How does a small helical protein grip a site made mostly of loops? This one, on a bacterial DUF6970 domain-containing protein, mixes acidic side chains, exposed backbone and hydrophobic patches, so a binder must offer polar partners and nonpolar surface close together. All structures and binding effects here are computed, and none is an experimental finding.

Target: MYRLGILVFFLLLAGCSSGTQSENPKWVDRMIHQFESEPVGNPPQSIWRYEYQGQIVYYVPPQCCDQFSSLYDAGGDVICAPDGGLTGSGDGRCKDFISQRTAETLIWEDPGTR

Starting binder: QSLIERIIEVLEEMLELAEETGDFKPFYFYAAFIDLLRKGESKEAVRERLSKYSESQLEFMLRSPKRELRRARRRYRRRRRRRRRQ

Structure prediction before any mutation:
Amino acid sequence: MYRLGILVFFLLLAGCSSGTQSENPKWVDRMIHQFESEPVGNPPQSIWRYEYQGQIVYYVPPQCCDQFSSLYDAGGDVICAPDGGLTGSGDGRCKDFISQRTAETLIWEDPGTR
Amino acid sequence: QSLIERIIEVLEEMLELAEETGDFKPFYFYAAFIDLLRKGESKEAVRERLSKYSESQLEFMLRSPKRELRRARRRYRRRRRRRRRQ
């Protein structure tokens, strides 16, 4: 006599917590800490992540006054200035960044409360 | 001395250190101004751009690069000590 018992265990609660969003590279966390130790910018500083040319990149907008923006690779090396500078058009090294970037993610924005 | 002239002095010190070390990365946000200083009409071009800013913008443009310059100088002194021991 054969008995086929199918016990389906759906008691595995999804212990997949939505993870914290804190898997930044260490250099990004250091940059955030540095910005937090400085006076609040005007506008407040921010850091953004994108996909660009098949890679993860980090964008930091200019703070004021004809400063360059900075686009960093995942290792924290500057690739280019997409915008800012004397003309607002950056350093000319990544003219297609604005039109080609995808997966926009805000990493950090200075809350401005200090 | 005016805020504009003080800012120019800080930018000139950044340029000097970047040329000595061969490393412009610590100053990348200011590279547009540093590039103007490297050209033959350098100070007047920088002065003209800065004259368009408000006093609060000029105060920011003085404090922020002074902080970056101090950080870069500390790093440079550490590298010099290491090379002298080798």

Each trial alters the reference, the best design so far, which is initially the starting binder. Residues belong to the binder unless marked as the target's.

Does Arg49→Gln/Arg67→Lys leave the target bound more firmly than the reference does?

Prediction: No, much less firmly. In the reference, Arg49 in helix 3 forms a salt bridge with target Asp66, lies against target Leu86 and hydrogen-bonds to its backbone. Arg67 in helix 4 pairs with target Glu38. The variant cannot be placed reliably. Losing the charge at 49 is a plausible cause, but the replacements are not separated.

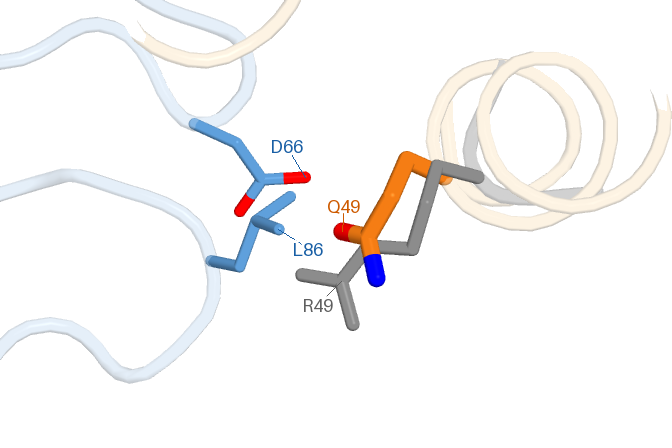
Arg49→Gln overlaid on the reference pose near target Asp66 and Leu86, with the old side chain gray, the new one orange and target residues blue. Throughout, dashed lines are the polar contacts of just the one model drawn; some don't hold up in repeat predictions, and the text doesn't count them.

What is the net effect of Tyr28→Asp/Arg63→Thr on binding?

Prediction: A net loss. Tyr28, in a loop, covers target Phe68, Val78, Cys80 and Ala81 and hydrogen-bonds to target Asp91 and the Ala81 backbone, while Arg63 in helix 4 only grazes target Pro39. Aspartate may suit this largely nonpolar patch poorly, though the variant's position is too uncertain to tell.

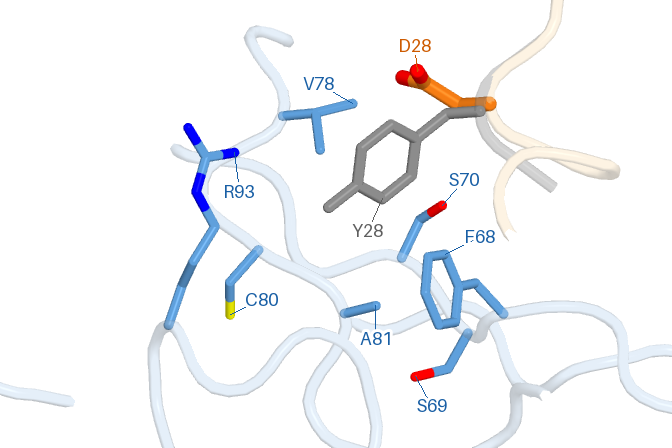
Tyr28→Asp overlaid on the reference pose near target Phe68, Val78, Cys80 and Ala81.

Which binds more tightly, Phe29→Trp/Tyr53→Trp or the reference?

Prediction: The reference, by far. Phe29 touches target Val60 and Ser70 and makes a backbone hydrogen bond with target Phe68. Tyr53 hydrogen-bonds to target Asp66 and the Cys65 backbone. No dependable complex emerges, perhaps because tryptophan crowds one of these loop positions or lacks the hydroxyl at 53.

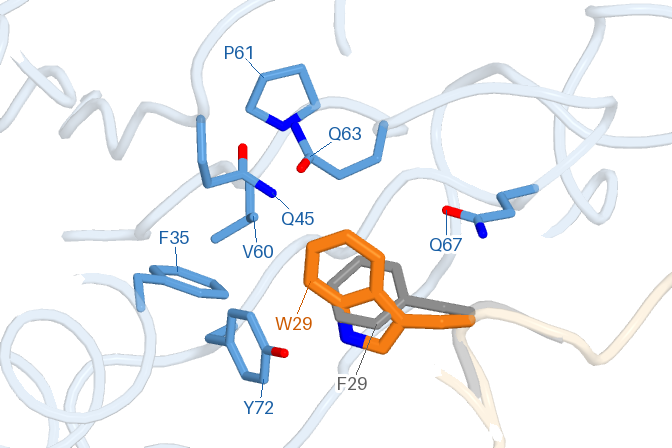
Phe29→Trp overlaid on the reference pose near target Val60, Gln63 and Gln67.

Is the target held more firmly after Tyr30→His/Tyr53→Gln?

Prediction: No, far less firmly. The loop residue Tyr30 rests against target Gln67, and Tyr53 against target Cys65. Glutamine can hydrogen-bond but may not reproduce tyrosine's reach and flat surface. With no trustworthy pose, neither replacement can be singled out.

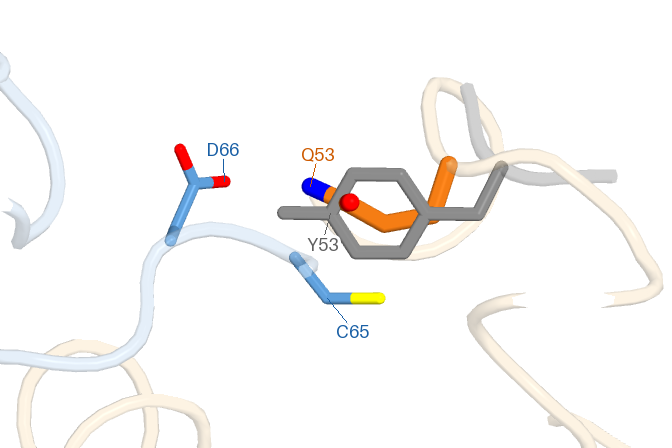
Tyr53→Gln overlaid on the reference pose near target Cys65 and Asp66.

What does Phe60→Tyr/Met61→Ser do to binding overall?

Prediction: It brings a large loss. From helix 4, Phe60 meets target Gln63 and Cys64, and Met61 meets target Cys65 and Gln67. The variant's placement is unresolved, but both replacements add polarity and serine is much shorter, which could weaken this nonpolar cover.

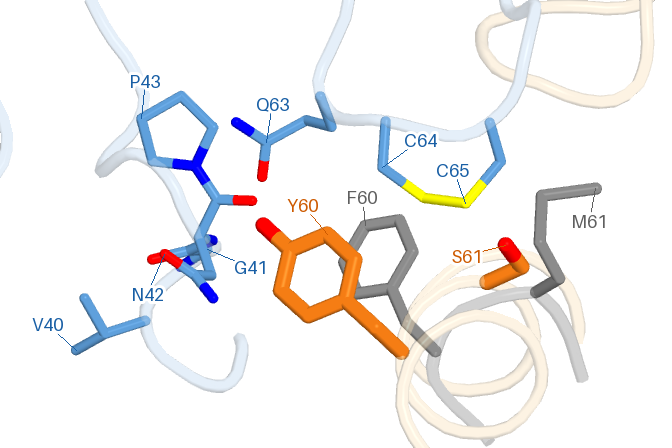
Phe60→Tyr/Met61→Ser overlaid on the reference pose near target Gln63, Cys64 and Cys65.

Between Tyr28→Gln/Phe29→Pro and the reference, which binds more tightly?

Prediction: The variant, by far, and it becomes the reference. Gln28 gives up tyrosine's broad contacts, instead touching target Ser70 and Val78 and hydrogen-bonding to the target Ser69 backbone. Pro29 loses the ring's contacts but keeps the backbone bond to target Phe68. Smaller residues may seat the loop better, or proline may stiffen it; the credit belongs to the pair.

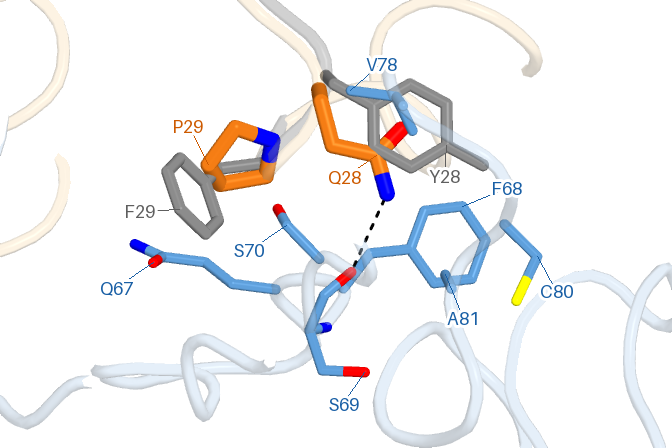
Tyr28→Gln/Phe29→Pro beside target Phe68, Ser69, Ser70 and Val78.

Does Phe33→Tyr tighten the hold on the target?

Prediction: Yes, and it is carried forward. Phe33 in helix 2 simply lies against target Asp66. Tyrosine keeps that contact and adds hydrogen bonds to target Asp66 and the Cys65 backbone, the latter of which Tyr53 relinquishes. Phe60 also reaches target Gly41 and Asn42. The hydroxyl probably helps by satisfying polar groups beside the ring.

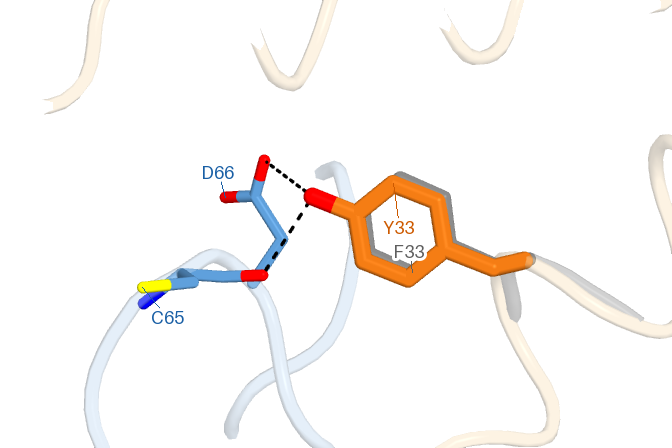
Phe33→Tyr beside target Cys65 and Asp66.

What is the net result of Pro29→Leu/Ala31→Arg?

Prediction: A large loss in binding. Leu29 retains the backbone bond and adds contact with target Gln67, while Arg31 in helix 2 touches target Phe68 as alanine did. However, Met61 leaves target Gln67 and Arg71 stops resting against target Gln34. The extra bulk may shift the binder.

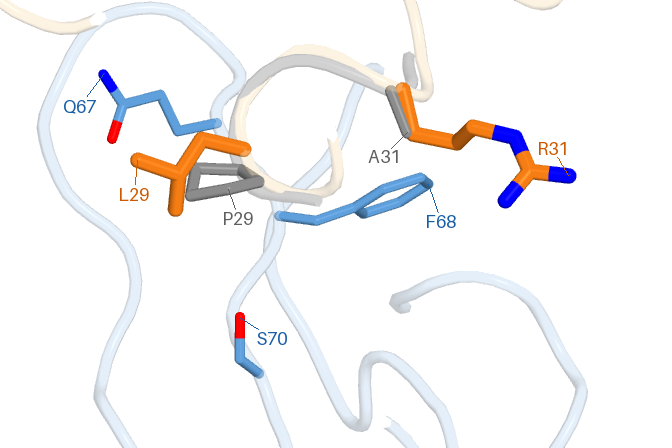
Pro29→Leu/Ala31→Arg beside target Gln67, Phe68 and Ser70.

Which is the tighter binder, Lys25→Asn/Pro29→Gly or the reference?

Prediction: The reference, by a wide margin. Loop position 25 trades a salt bridge with target Asp77 for contact with target Val78. Gly29 keeps the backbone bond, but Tyr33 and Arg49 lose their polar links to target Asp66, and Arg49 its bond to target Leu86. Lost charge, a floppier loop or both could be responsible.

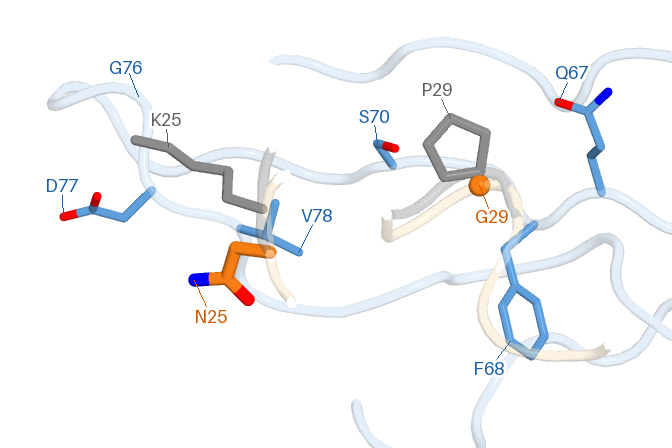
Lys25→Asn/Pro29→Gly beside target Phe68, Asp77 and Val78.

Would Pro29→Leu/Arg75→Tyr bind the target more firmly?

Prediction: No, much less firmly. Position 75 in helix 4 makes no lasting target contact either way, and Leu29 preserves the backbone bond. Phe60 slips off target Asn42, and Met61 off target Gln67. Leucine appearing in another large loss casts suspicion on it, without isolating it.

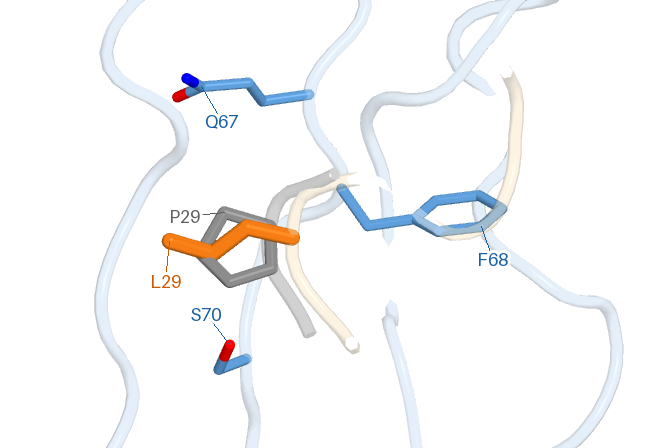
Pro29→Leu beside target Gln67, Phe68 and Ser70.

How does binding change with Arg67→Ser/Arg71→Pro?

Prediction: It weakens greatly. Ser67 gains a hydrogen bond to target Glu38, but Pro71 abandons arginine's salt bridge with that residue and its hydrogen bond to target Gln34. Proline may also distort helix 4.

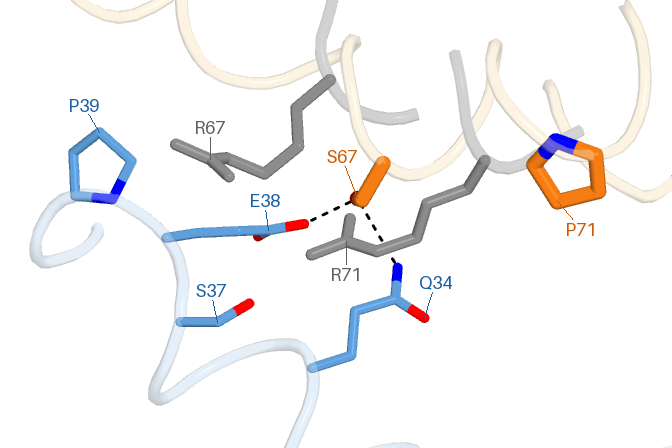
Arg67→Ser/Arg71→Pro beside target Gln34 and Glu38.

Compare Arg49→Lys with the reference: which binds more tightly?

Prediction: The reference does. Lysine still touches target Leu86 but loses both the bond to its backbone and the salt bridge with target Asp66. Lys52 picks up that salt bridge, while Tyr33 loses its hydrogen bond there. Charge alone seems insufficient: arginine's broad guanidinium group can link partners that lysine does not.

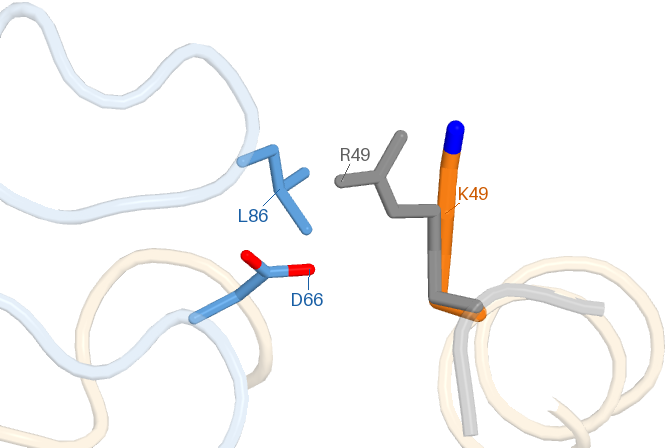
Arg49→Lys beside target Asp66 and Leu86.

Is binding firmer with Arg71→Gln?

Prediction: No, it is less firm. Glutamine keeps the hydrogen bond to target Gln34 but loses the packing against it and the salt bridge with target Glu38. This lone replacement suggests that arginine's charge and length both serve here.

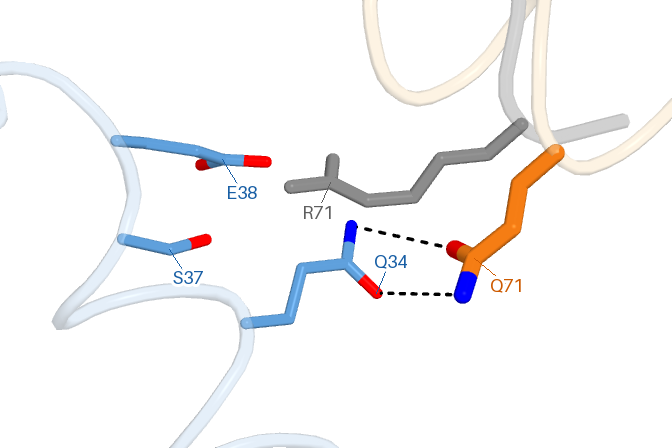
Arg71→Gln beside target Gln34 and Glu38.

What net effect does Met61→Leu have?

Prediction: Essentially none, so the reference stays. Leucine retains contact with target Gln67. It and Tyr33 no longer rest on target Cys65, but Gln57 now does. A similarly sized hydrophobic residue appears adequate.

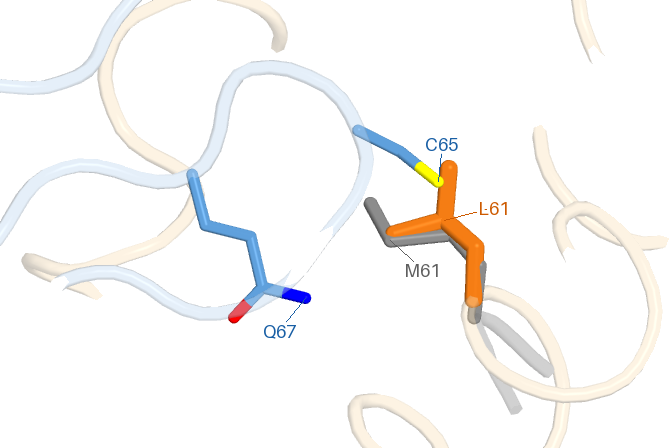
Met61→Leu beside target Cys65 and Gln67.

Which holds the target more tightly, Arg49→Asp or the reference?

Prediction: The reference, by far. The variant has no credible docked arrangement. A short acidic side chain replaces the partner of target Asp66, probably turning attraction into repulsion.

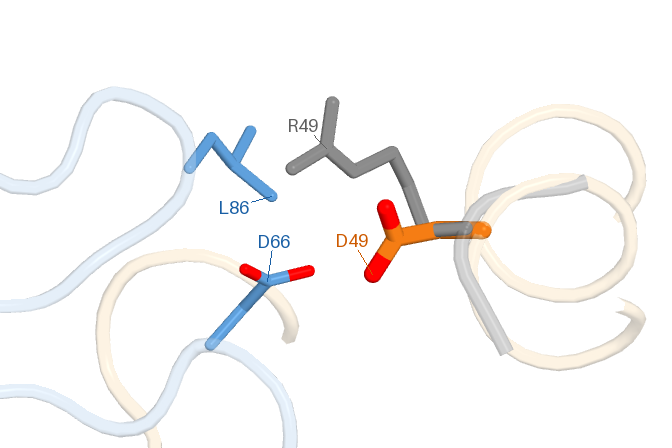
Arg49→Asp overlaid on the reference pose near target Asp66 and Leu86.

Does Lys25→Leu/Ala32→Ile give a firmer grip?

Prediction: No, a far weaker one. Leu25 touches target Val78 and Arg93 but cannot pair with target Asp77. In helix 2, Ala32 fits against target Phe68 and Leu86; isoleucine leaves the former for target Asp66 and Gly85, and Tyr33 loses its hold on target Asp66. Crowding is plausible, although the lost salt bridge may matter too.

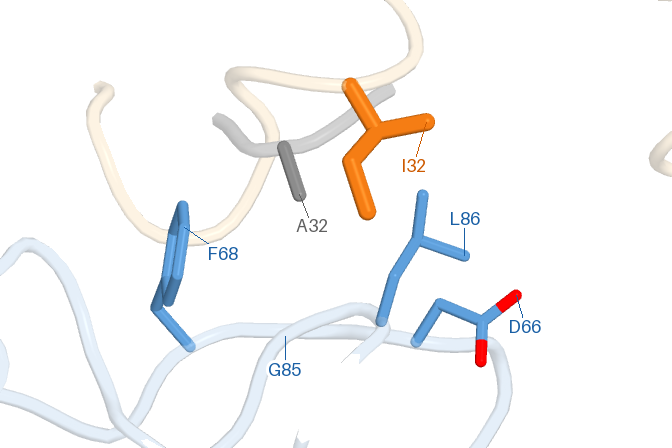
Ala32→Ile beside target Asp66, Phe68, Gly85 and Leu86.

What is the overall effect of Lys25→Gln/Arg49→Met?

Prediction: A large loss in binding. The binder docks differently, with Gln25 against target Met31 and Met49 against target Phe68 and Asp91. Neutral side chains cannot keep the salt bridges to target Asp77 and Asp66, which may have helped orient it.

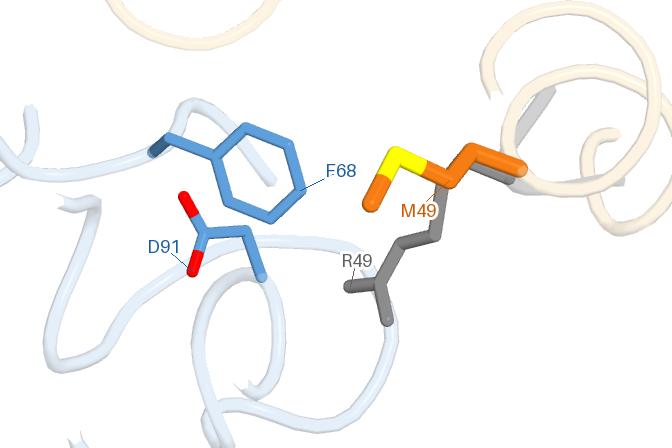
Arg49→Met near target Phe68 and Asp91, with the old binder overlaid on the new pose.

Set Arg49→Val against the reference: which binds more tightly?

Prediction: The reference, by a large margin. The binder adopts another pose, with valine touching target Phe68 instead of target Asp66 and Leu86. Since nothing else is replaced, Arg49 appears to help fix the binding orientation.

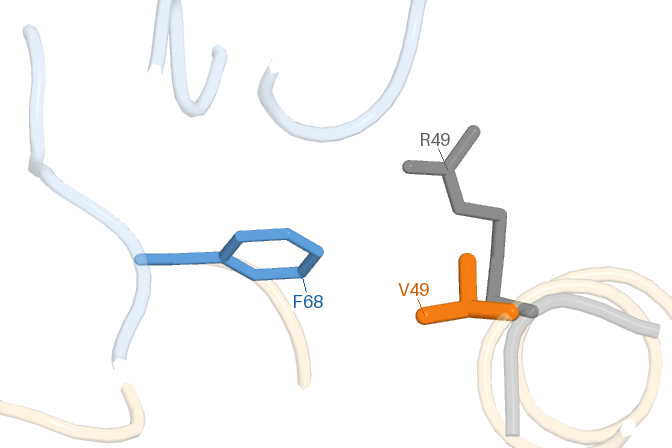
Arg49→Val near target Phe68, with the old binder overlaid on the new pose.

Does Pro29→Val/Ser64→Lys leave the target more firmly bound?

Prediction: Yes, and the variant becomes the reference. Val29 keeps the backbone bond to target Phe68 and adds packing against it. Ser64 in helix 4 has no persistent contact, whereas lysine reaches target Gln63 and Gln67, hydrogen-bonding to the latter. Gln28 moves its hydrogen bond to target Ser70. Either replacement could contribute.

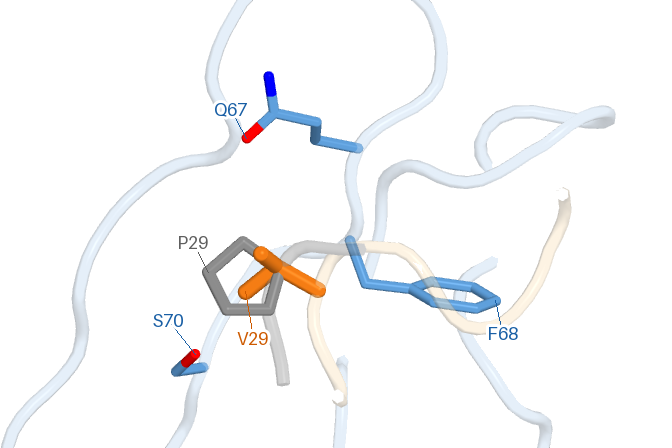
Pro29→Val beside target Gln67, Phe68 and Ser70.

The best design overall carries Tyr28→Gln/Phe29→Val/Phe33→Tyr/Ser64→Lys. It is predicted to bind far better than the starting binder, with a confidently modelled interface.

Final binder: QSLIERIIEVLEEMLELAEETGDFKPFQVYAAYIDLLRKGESKEAVRERLSKYSESQLEFMLRKPKRELRRARRRYRRRRRRRRRQ

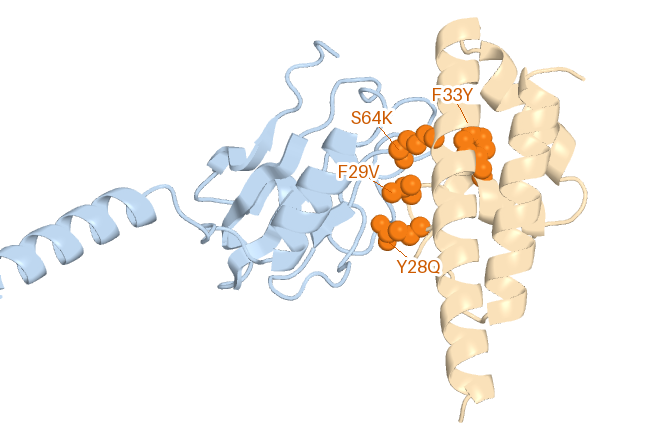
The final complex, with the target pale blue, the binder pale orange and side chains that differ from the start as orange spheres.

The predictions favor a binder that surrounds target Asp66 with Arg49, Tyr33 and Tyr53. The clearest evidence is for arginine at 49, which also bonds to the target Leu86 backbone, and for the hydroxyl at 33. Target Glu38 is best met by Arg71, with Arg67 alongside. The target stretch from Gln63 to Gln67 is covered by Phe60, methionine or leucine at 61, and the long, polar Lys64.

Around target Phe68, the predictions favor compact residues: valine or proline at 29, together with Gln28, and alanine at 31 and 32, though this evidence comes from paired replacements. They argue against substituting Arg49, even with lysine, or neutralizing Arg71. More tentatively, they discourage leucine, tryptophan or glycine at 29, bulk at 31 and 32, proline in helix 4, and giving up Lys25 or Tyr53.